Researcher: The target is an ASCH domain-containing protein from Actinomycetes.

Target sequence: MWPRIGALRTLALGTPGELRATLNTLVLAGVKTATAGRLAEYAEEGEELEQVGERLVLVDDNDALAGVVEITGVEVVRFGDVPWEFARAEGEGDRSIEEWRAGHSAYWARLGTPVDDDTPIVCLRLRLVSGGEGGVASGDLGT

Starting nanobody sequence: DVQLVESGGGLVQPGGSLRLSCAASESISSTVVMAWYRQGPGEQRELVAVIFGDGRTSYADSVKGRFTISRDNAKNMVYLLMSNLRPEDTAVYYCNRIQKGPWGQGTQVTVSS

Predicted structure:
Amino acid sequence: MWPRIGALRTLALGTPGELRATLNTLVLAGVKTATAGRLAEYAEEGEELEQVGERLVLVDDNDALAGVVEITGVEVVRFGDVPWEFARAEGEGDRSIEEWRAGHSAYWARLGTPVDDDTPIVCLRLRLVSGGEGGVASGDLGT
Amino acid sequence: DVQLVESGGGLVQPGGSLRLSCAASESISSTVVMAWYRQGPGEQRELVAVIFGDGRTSYADSVKGRFTISRDNAKNMVYLLMSNLRPEDTAVYYCNRIQKGPWGQGTQVTVSS
């Protein structure tokens, strides 16, 4: 079961460390507006899919609030059917859908949860609602 | 809103077959992804099989080639045909609307030699 902060589920992107910090920075900058996960993980964690309009707390490695996002889309698609438009919205620098698939396939293989083209993937769309205290960018919003 | 009732479980010998049924209280939209899950004693719930709105399917590696998920939208039914059953398949089986809906009570499958 994923942690809660108040009434809200937390969103912990990637693995702890540099990857999470990078992905959080992309969300806080408005560049990353999508994220993908394995449907099987929801069963393992005892979690229902997110719903459009649901707010999540983006967290850092200390489980501290880094920001608040709102879910704007939820779809379950086969890994091989994830469209390029979604991969671009992830904002992670992939230059093609093939590059996105290779990167995500390698990521999940490294975690011991490999995927193939038939694997159901939860495709979330999201937008930043507010930045957290750790966001140096909030000081820059006044410029 | 949609209530799901699982049935068709029972006691079966290794190598046997069962067909599980999932009755939905309302029409299942063709766009809704449906799934079967299972939970053995002291185990985490496991995603077993998925059927997408276009009829394509996905299976956990542990059941590939032995289980078949299908749906009959006219009857508001989802099925899981299980063949060549093994003791490791012993679990309570649940169907679910992945996007919405509560969990049912499940149906027990026991594979015992």
């Amino acid at each position: 079961m994923w942690p809660r902060i108040g009434a809200l589920r937390t969103l912990a992107l990637g693995t702890p460390g540099e990857l999470r910090a990078t992905l959080n920075t992309l969300v806080l900058a408005g560049v990353k507006t999508a994220t993908a996960g394995r449907l099987a993980e929801y069963a393992e964690e005892g979690e229902e899919l997110e719903q459009v309009g649901e707010r999540l707390v983006l967290v850092d490695d200390n489980d501290a609030l880094a920001g608040v996002v709102e879910i704007t889309g939820v779809e379950v698609v086969r890994f091989g059917d994830v469209p390029w438009e979604f991969a671009r919205a992830e904002g992670e620098g992939d230059r093609s859908i093939e590059e996105w698939r290779a990167g995500h396939s390698a990521y999940w293989a490294r975690l011991g949860t490999p995927v193939d083209d038939d694997t159901p993937i939860v495709c979330l769309r999201l937008r930043l609602v507010s930045g957290g205290e750790g966001g140096v960018a909030s000081g820059d919003l006044g410029t | 809103d949609v209530q799901l009732v699982e049935s068709g479980g029972g006691l079966v010998q290794p190598g046997g077959s069962l067909r599980l049924s999932c009755a939905a209280s309302e029409s299942i939209s063709s766009t809704v992804v449906m799934a079967w899950y299972r939970q053995g004693p002291g185990e985490q719930r496991e995603l077993v099989a998925v059927i997408f709105g276009d009829g394509r399917t996905s299976y956990a590696d542990s059941v590939k080639g032995r289980f078949t998920i299908s749906r009959d939208n006219a009857k508001n039914m989802v099925y899981l045909l299980m063949s060549n059953l093994r003791p490791e398949d012993t679990a309570v089986y649940y169907c679910n609307r992945i996007q919405k809906g509560p969990w049912g009570q499940g149906t027990q499958v026991t594979v015992s030699s």

Modeller: All structures and binding effects discussed here are computed, not measured.

Researcher: What is the impact of F52Y on binding strength?

Modeller: Predicted binding is about the same. The binder's Phe52, in CDR2, lies against target Val76, Val77, Arg78 and Pro120. Tyrosine keeps all but Pro120, suggesting that the shared aromatic ring does most of the work. The starting design remains our template.

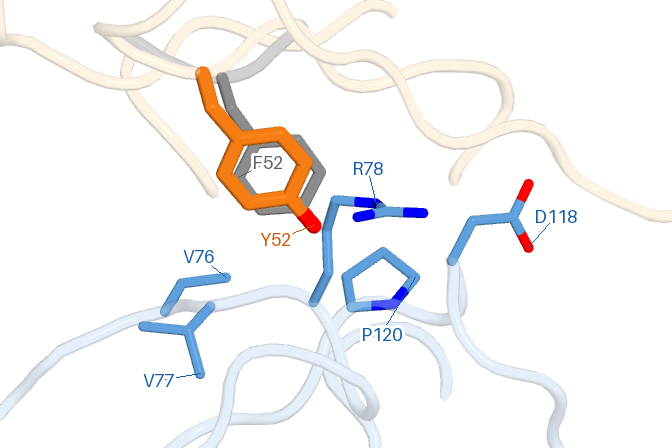
F52Y is shown with the old side chain in gray, the new in orange, and target Val76, Val77, Arg78, Asp118 and Pro120 in blue. Throughout, dashed lines are the polar contacts of just the one model drawn; the description keeps to bonds found in a majority of the models.

Researcher: Any binding benefit from F52Q with S58R?

Modeller: None, the pair is a large predicted liability, with no reliable placement on the target. Glutamine removes the ring, while arginine replaces a small CDR2 serine that hydrogen-bonds to the target's Asp118 backbone and nestles against Asp118 and Pro120. Either substitution could be responsible.

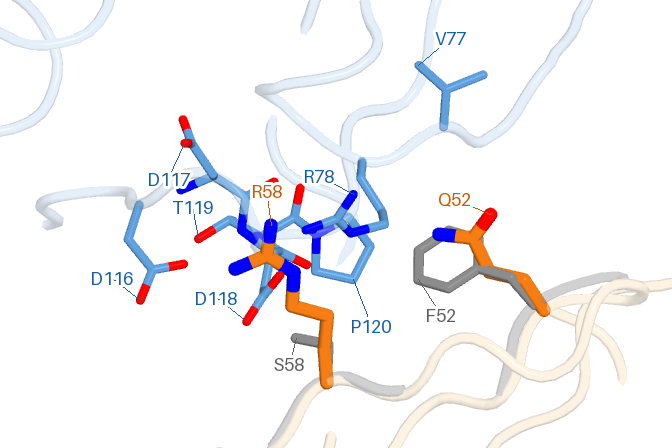
F52Q and S58R are overlaid on the template's pose, near target Arg78, Asp118 and Pro120.

Researcher: Is binding lost with R56Y?

Modeller: Yes, predicted binding declines sharply. Arg56 in CDR2 rests against target Arg78, despite their like charges, and forms a salt bridge with target Asp81. The tyrosine candidate has no dependable pose; perhaps a rigid, neutral ring suits this charged patch poorly.

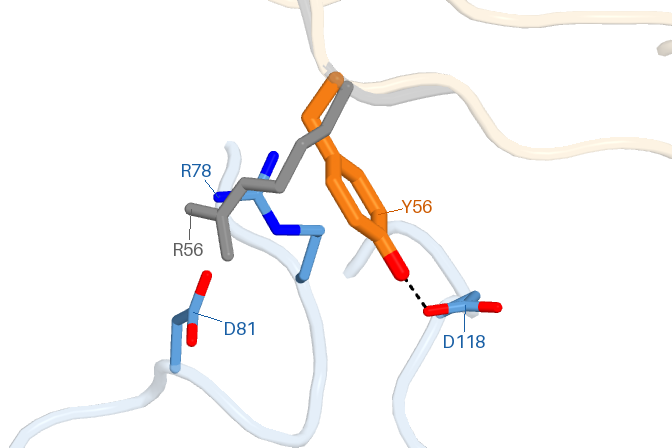
R56Y is shown with target Arg78, Asp81 and Asp118.

Researcher: How does R56K affect binding strength?

Modeller: Predicted strength increases, and this candidate becomes the template. Lysine still leans on target Arg78, but both the close approach of like charges and the Asp81 salt bridge disappear. Reduced repulsion may outweigh the lost bridge, though that is an inference.

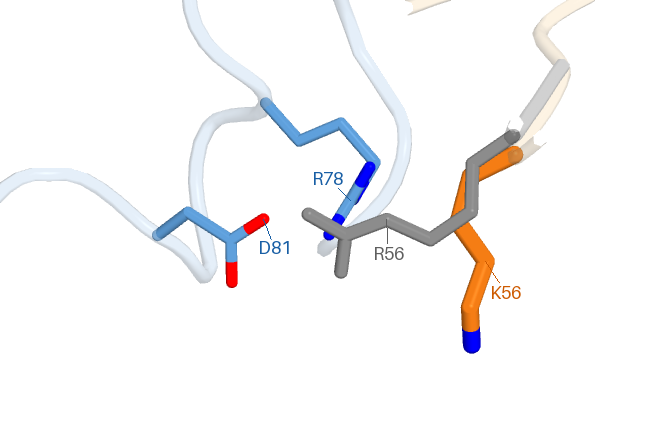
R56K is shown with target Arg78 and Asp81.

Researcher: Any benefit from Q99N?

Modeller: None, it's a predicted liability. Gln99 in CDR3 only grazes target Leu49, Val74 and Val76, and the shorter asparagine reaches just Leu49. The binder's Ser58 gains packing against target Asp118, apparently without compensating.

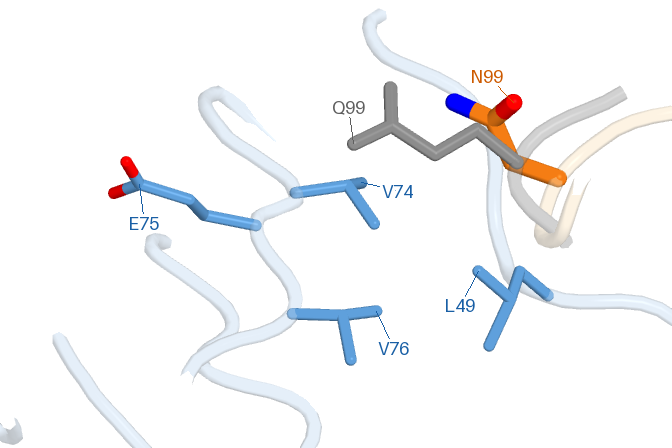
Q99N is shown with target Leu49, Val74, Glu75 and Val76.

Researcher: Is binding lost with Q99Y?

Modeller: Yes, modelled binding falls steeply, and no convincing complex emerges. Glutamine's light contacts might suggest room to fill, but a bulky ring may not fit where a flexible chain does.

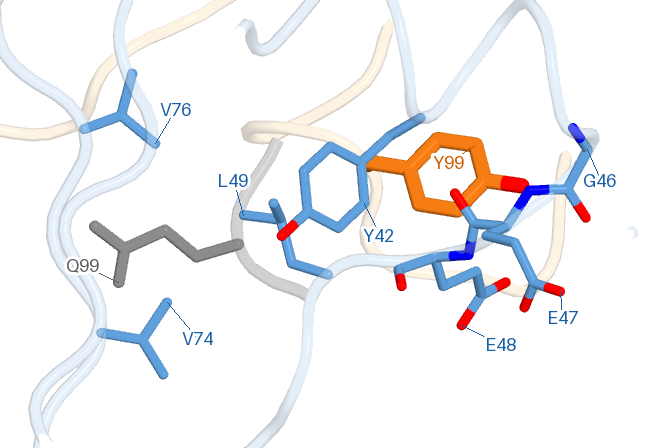
Q99Y is overlaid on the template's pose, near target Glu48, Leu49, Val74 and Val76.

Researcher: What does T57A do to binding strength?

Modeller: Predicted strength decreases. This CDR2 position only brushes target Asp118 with either side chain, so the contacts don't explain the loss. Threonine's branched side chain may help hold the local backbone in shape.

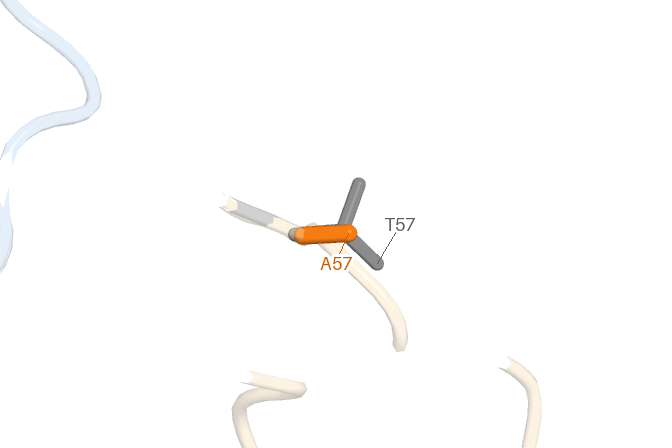
T57A is shown with no target residue close enough to draw.

Researcher: Any benefit from V50N with I98V?

Modeller: None, binding is expected to be far weaker, and the pose is uncertain. In the template, Val50 in CDR2 meets target Pro120, while Ile98 in CDR3 meets target Leu39 and Val76. One substitution makes a hydrophobic contact polar and the other shortens a side chain; this candidate cannot separate their effects.

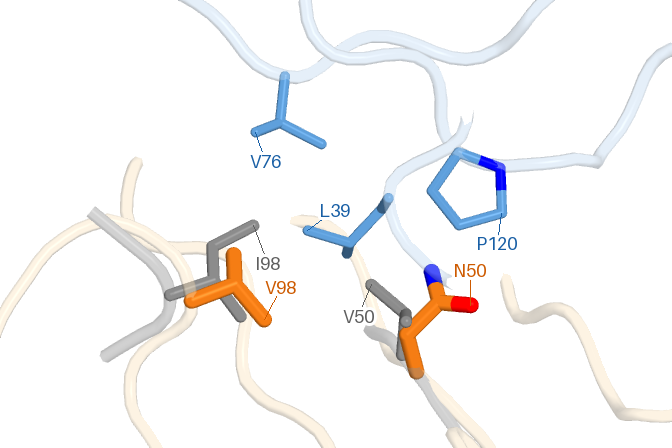
V50N and I98V are shown with target Leu39, Val76 and Pro120.

Researcher: Is binding lost with F52L and D54E?

Modeller: Yes, predicted binding drops heavily, with no settled pose. Leucine lacks the flat face that Phe52 presents to the target. Asp54 in CDR2 already sits near the negative target Asp81, and glutamate keeps that charge on a longer arm. Either or both could hurt.

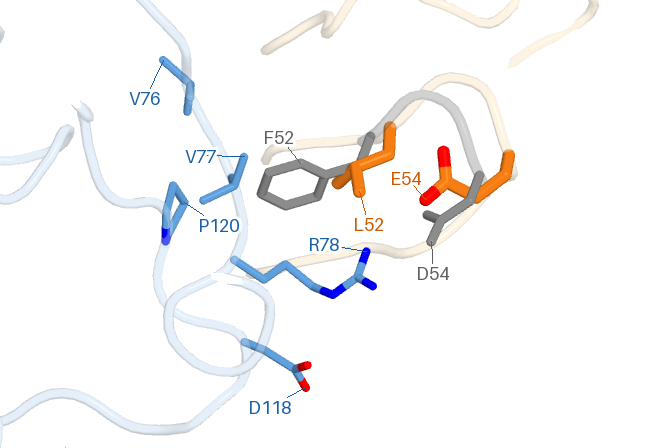
F52L and D54E are overlaid on the template's pose, near target Val76, Val77, Arg78 and Pro120.

Researcher: What is the impact of Q99F?

Modeller: Computed binding strength decreases greatly. Glutamine's glancing contacts around target Leu49 give way to an unreliable pose. Since phenylalanine fares like tyrosine, the ring seems a likelier problem than the hydroxyl.

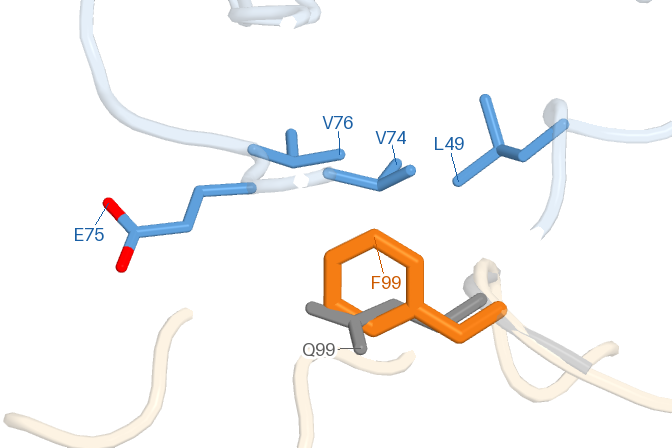
Q99F is shown with target Leu49, Val74, Glu75 and Val76.

Researcher: Does V50I bring any benefit?

Modeller: No, it's a major predicted liability, and the binder cannot be placed with confidence. Isoleucine is hydrophobic like valine and only one carbon larger, which suggests little spare room against target Pro120.

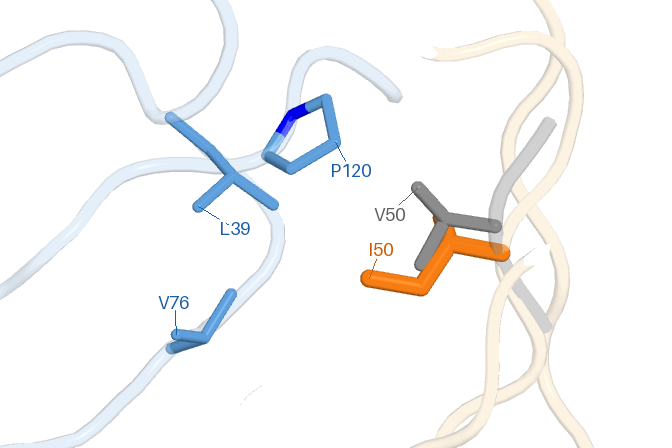
V50I is shown with target Leu39, Val76 and Pro120.

Researcher: Is binding lost with S58L?

Modeller: Yes, expected binding declines severely, leaving no trustworthy pose. Leucine's side chain cannot make serine's hydrogen bond to the target's Asp118 backbone, and its bulk may crowd target Pro120.

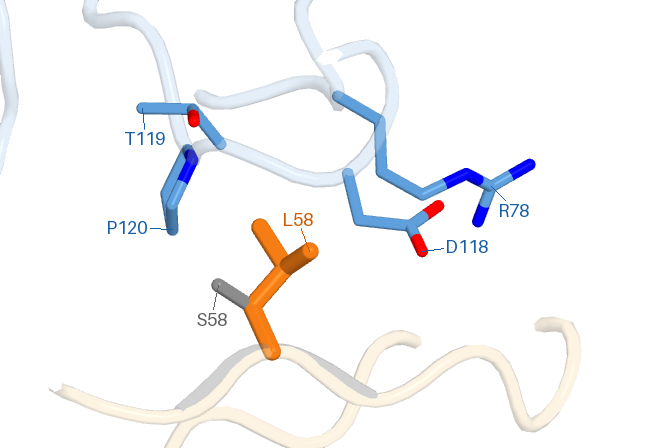
S58L is overlaid on the template's pose, near target Arg78, Asp118, Thr119 and Pro120.

Researcher: How does F52V affect binding strength?

Modeller: Predicted strength falls sharply, and the complex is poorly defined. Valine is probably too short to cover target Val76, Val77, Arg78 and Pro120 as phenylalanine does. With tyrosine tolerated, this single substitution argues for an aromatic ring here.

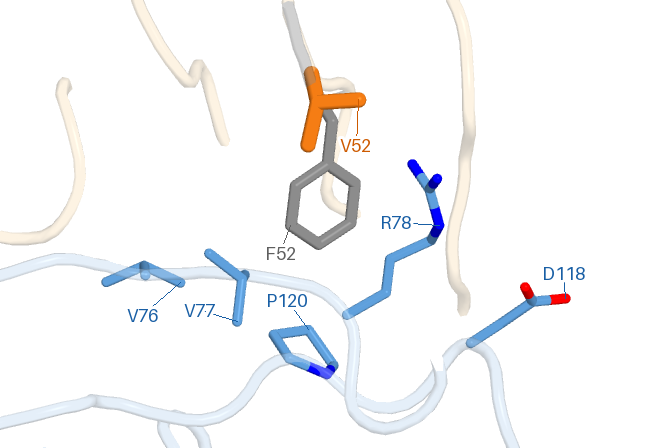
F52V is overlaid on the template's pose, near target Val76, Val77, Arg78 and Pro120.

Researcher: Any benefit from T57H with I98Y?

Modeller: None, the predicted cost is large, and no clear binding arrangement remains. Tyrosine may be too big for isoleucine's place against target Leu39 and Val76, or histidine may disturb CDR2 near target Asp118. Neither substitution is isolated.

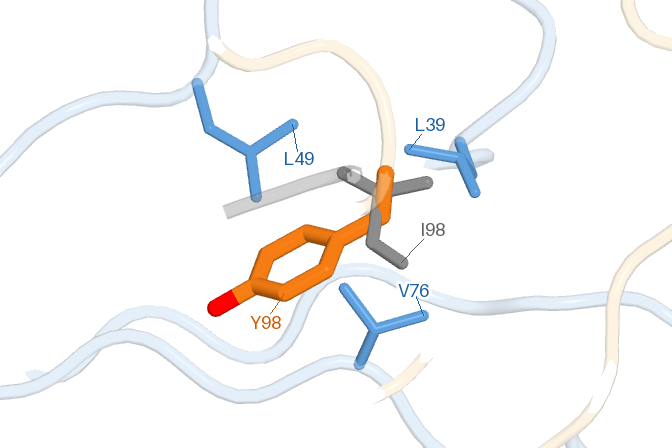
I98Y is shown with target Leu39, Leu49 and Val76.

Researcher: Is binding lost with V50M and F52I?

Modeller: Yes, modelled binding is much weaker, without a credible pose. Both original side chains press against target Pro120, and both replacements are still hydrophobic. Shape therefore seems to matter as well, though the blame can't be divided.

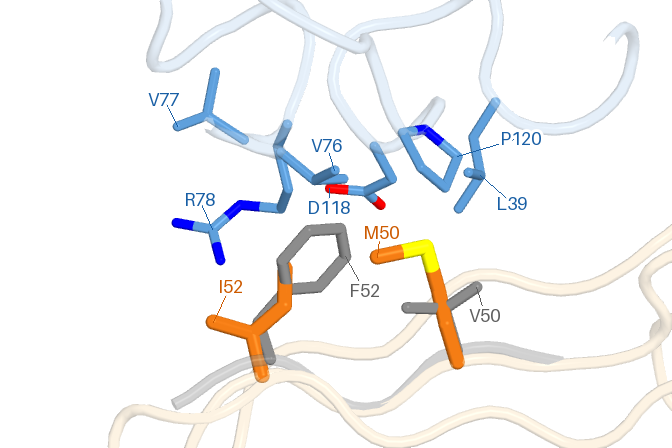
V50M and F52I are overlaid on the template's pose, near target Leu39, Val76, Arg78 and Pro120.

Researcher: What is the impact of S58H?

Modeller: Predicted binding strength decreases greatly, and the binder's placement is uncertain. Histidine can form hydrogen bonds, yet it fares like leucine. Serine's small size is probably part of what lets it bond to the target's Asp118 backbone beside Pro120.

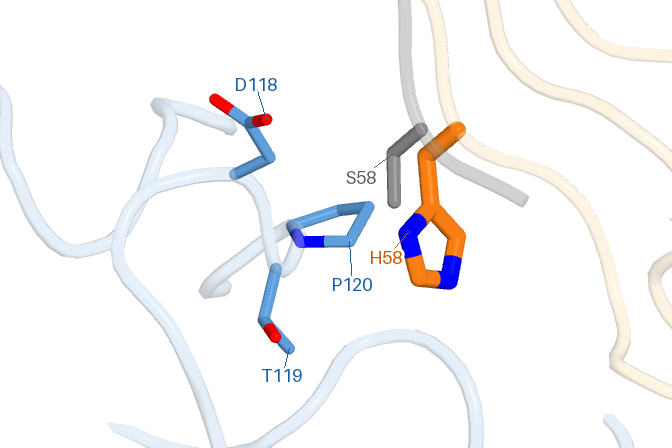
S58H is shown with target Asp118, Thr119 and Pro120.

Researcher: Any benefit from S29P with V32E?

Modeller: Yes, a predicted benefit, and both join R56K in the template. Neither CDR1 position touches the target consistently, before or after, so contacts don't explain the gain. Proline might stiffen the loop and glutamate might suit an exposed position, but neither can be credited alone.

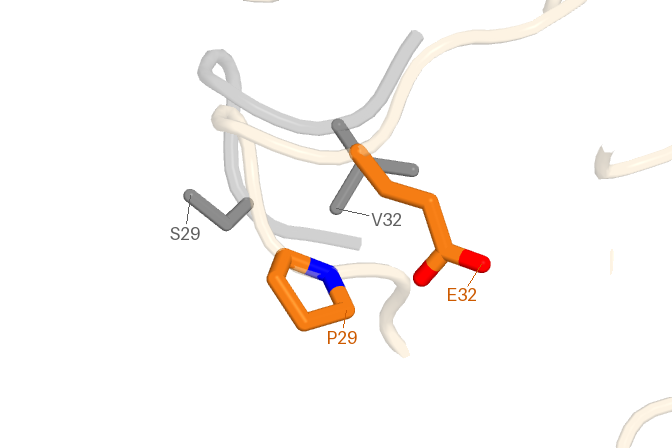
S29P and V32E are shown with no target residue close enough to draw.

Researcher: Is binding lost with I98V alone?

Modeller: No, predicted binding improves, and the template takes this substitution. Valine keeps the contact with target Leu39 and gives up the one with Val76. The smaller side chain may let the surfaces settle together better, though the contacts don't establish that. This also points to V50N as the problem in the earlier pairing, with the caveat that CDR1 now differs.

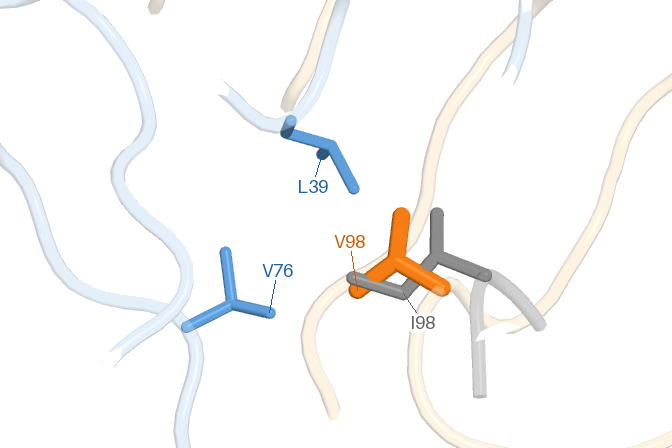
I98V is shown with target Leu39 and Val76.

Researcher: Which design is best overall?

Modeller: The one carrying S29P, V32E, R56K and I98V. It has a confidently modelled interface and is predicted to bind far better than the starting nanobody.

Its sequence is: DVQLVESGGGLVQPGGSLRLSCAASESIPSTEVMAWYRQGPGEQRELVAVIFGDGKTSYADSVKGRFTISRDNAKNMVYLLMSNLRPEDTAVYYCNRVQKGPWGQGTQVTVSS

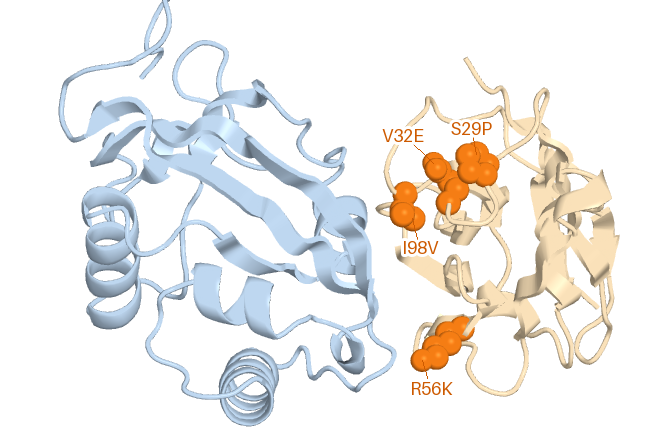
The whole final complex shows the target in pale blue and the binder in pale orange, with S29P, V32E, R56K and I98V as orange spheres.

Researcher: What does this target want from a binder?

Modeller: The predictions favor a closely fitted CDR2: an aromatic ring at 52 against the target's Val76 to Arg78 strand, valine at 50 against target Pro120, and a small serine at 58 bonding to the target's Asp118 backbone. They prefer threonine to alanine at 57, and lysine to arginine or tyrosine at 56. Lys56 is near the charge of target Arg78 in the final model, however, so reduced repulsion is a doubtful explanation.

In CDR3, they favor a compact valine at 98 against target Leu39 and glutamine at 99 against target Leu49. In CDR1, they favor Pro29 and Glu32 together. The framework also takes part, although no candidate tests it: binder Tyr37 meets target Ala43, binder Gln44 meets target Glu44, binder Leu47 meets target Leu39 and Ala40, and binder Lys64 forms a salt bridge with target Asp116.

On the binder, the predictions argue against removing the ring at 52, enlarging 50 or 58, shortening 99, or putting an aromatic ring at 56 or 99.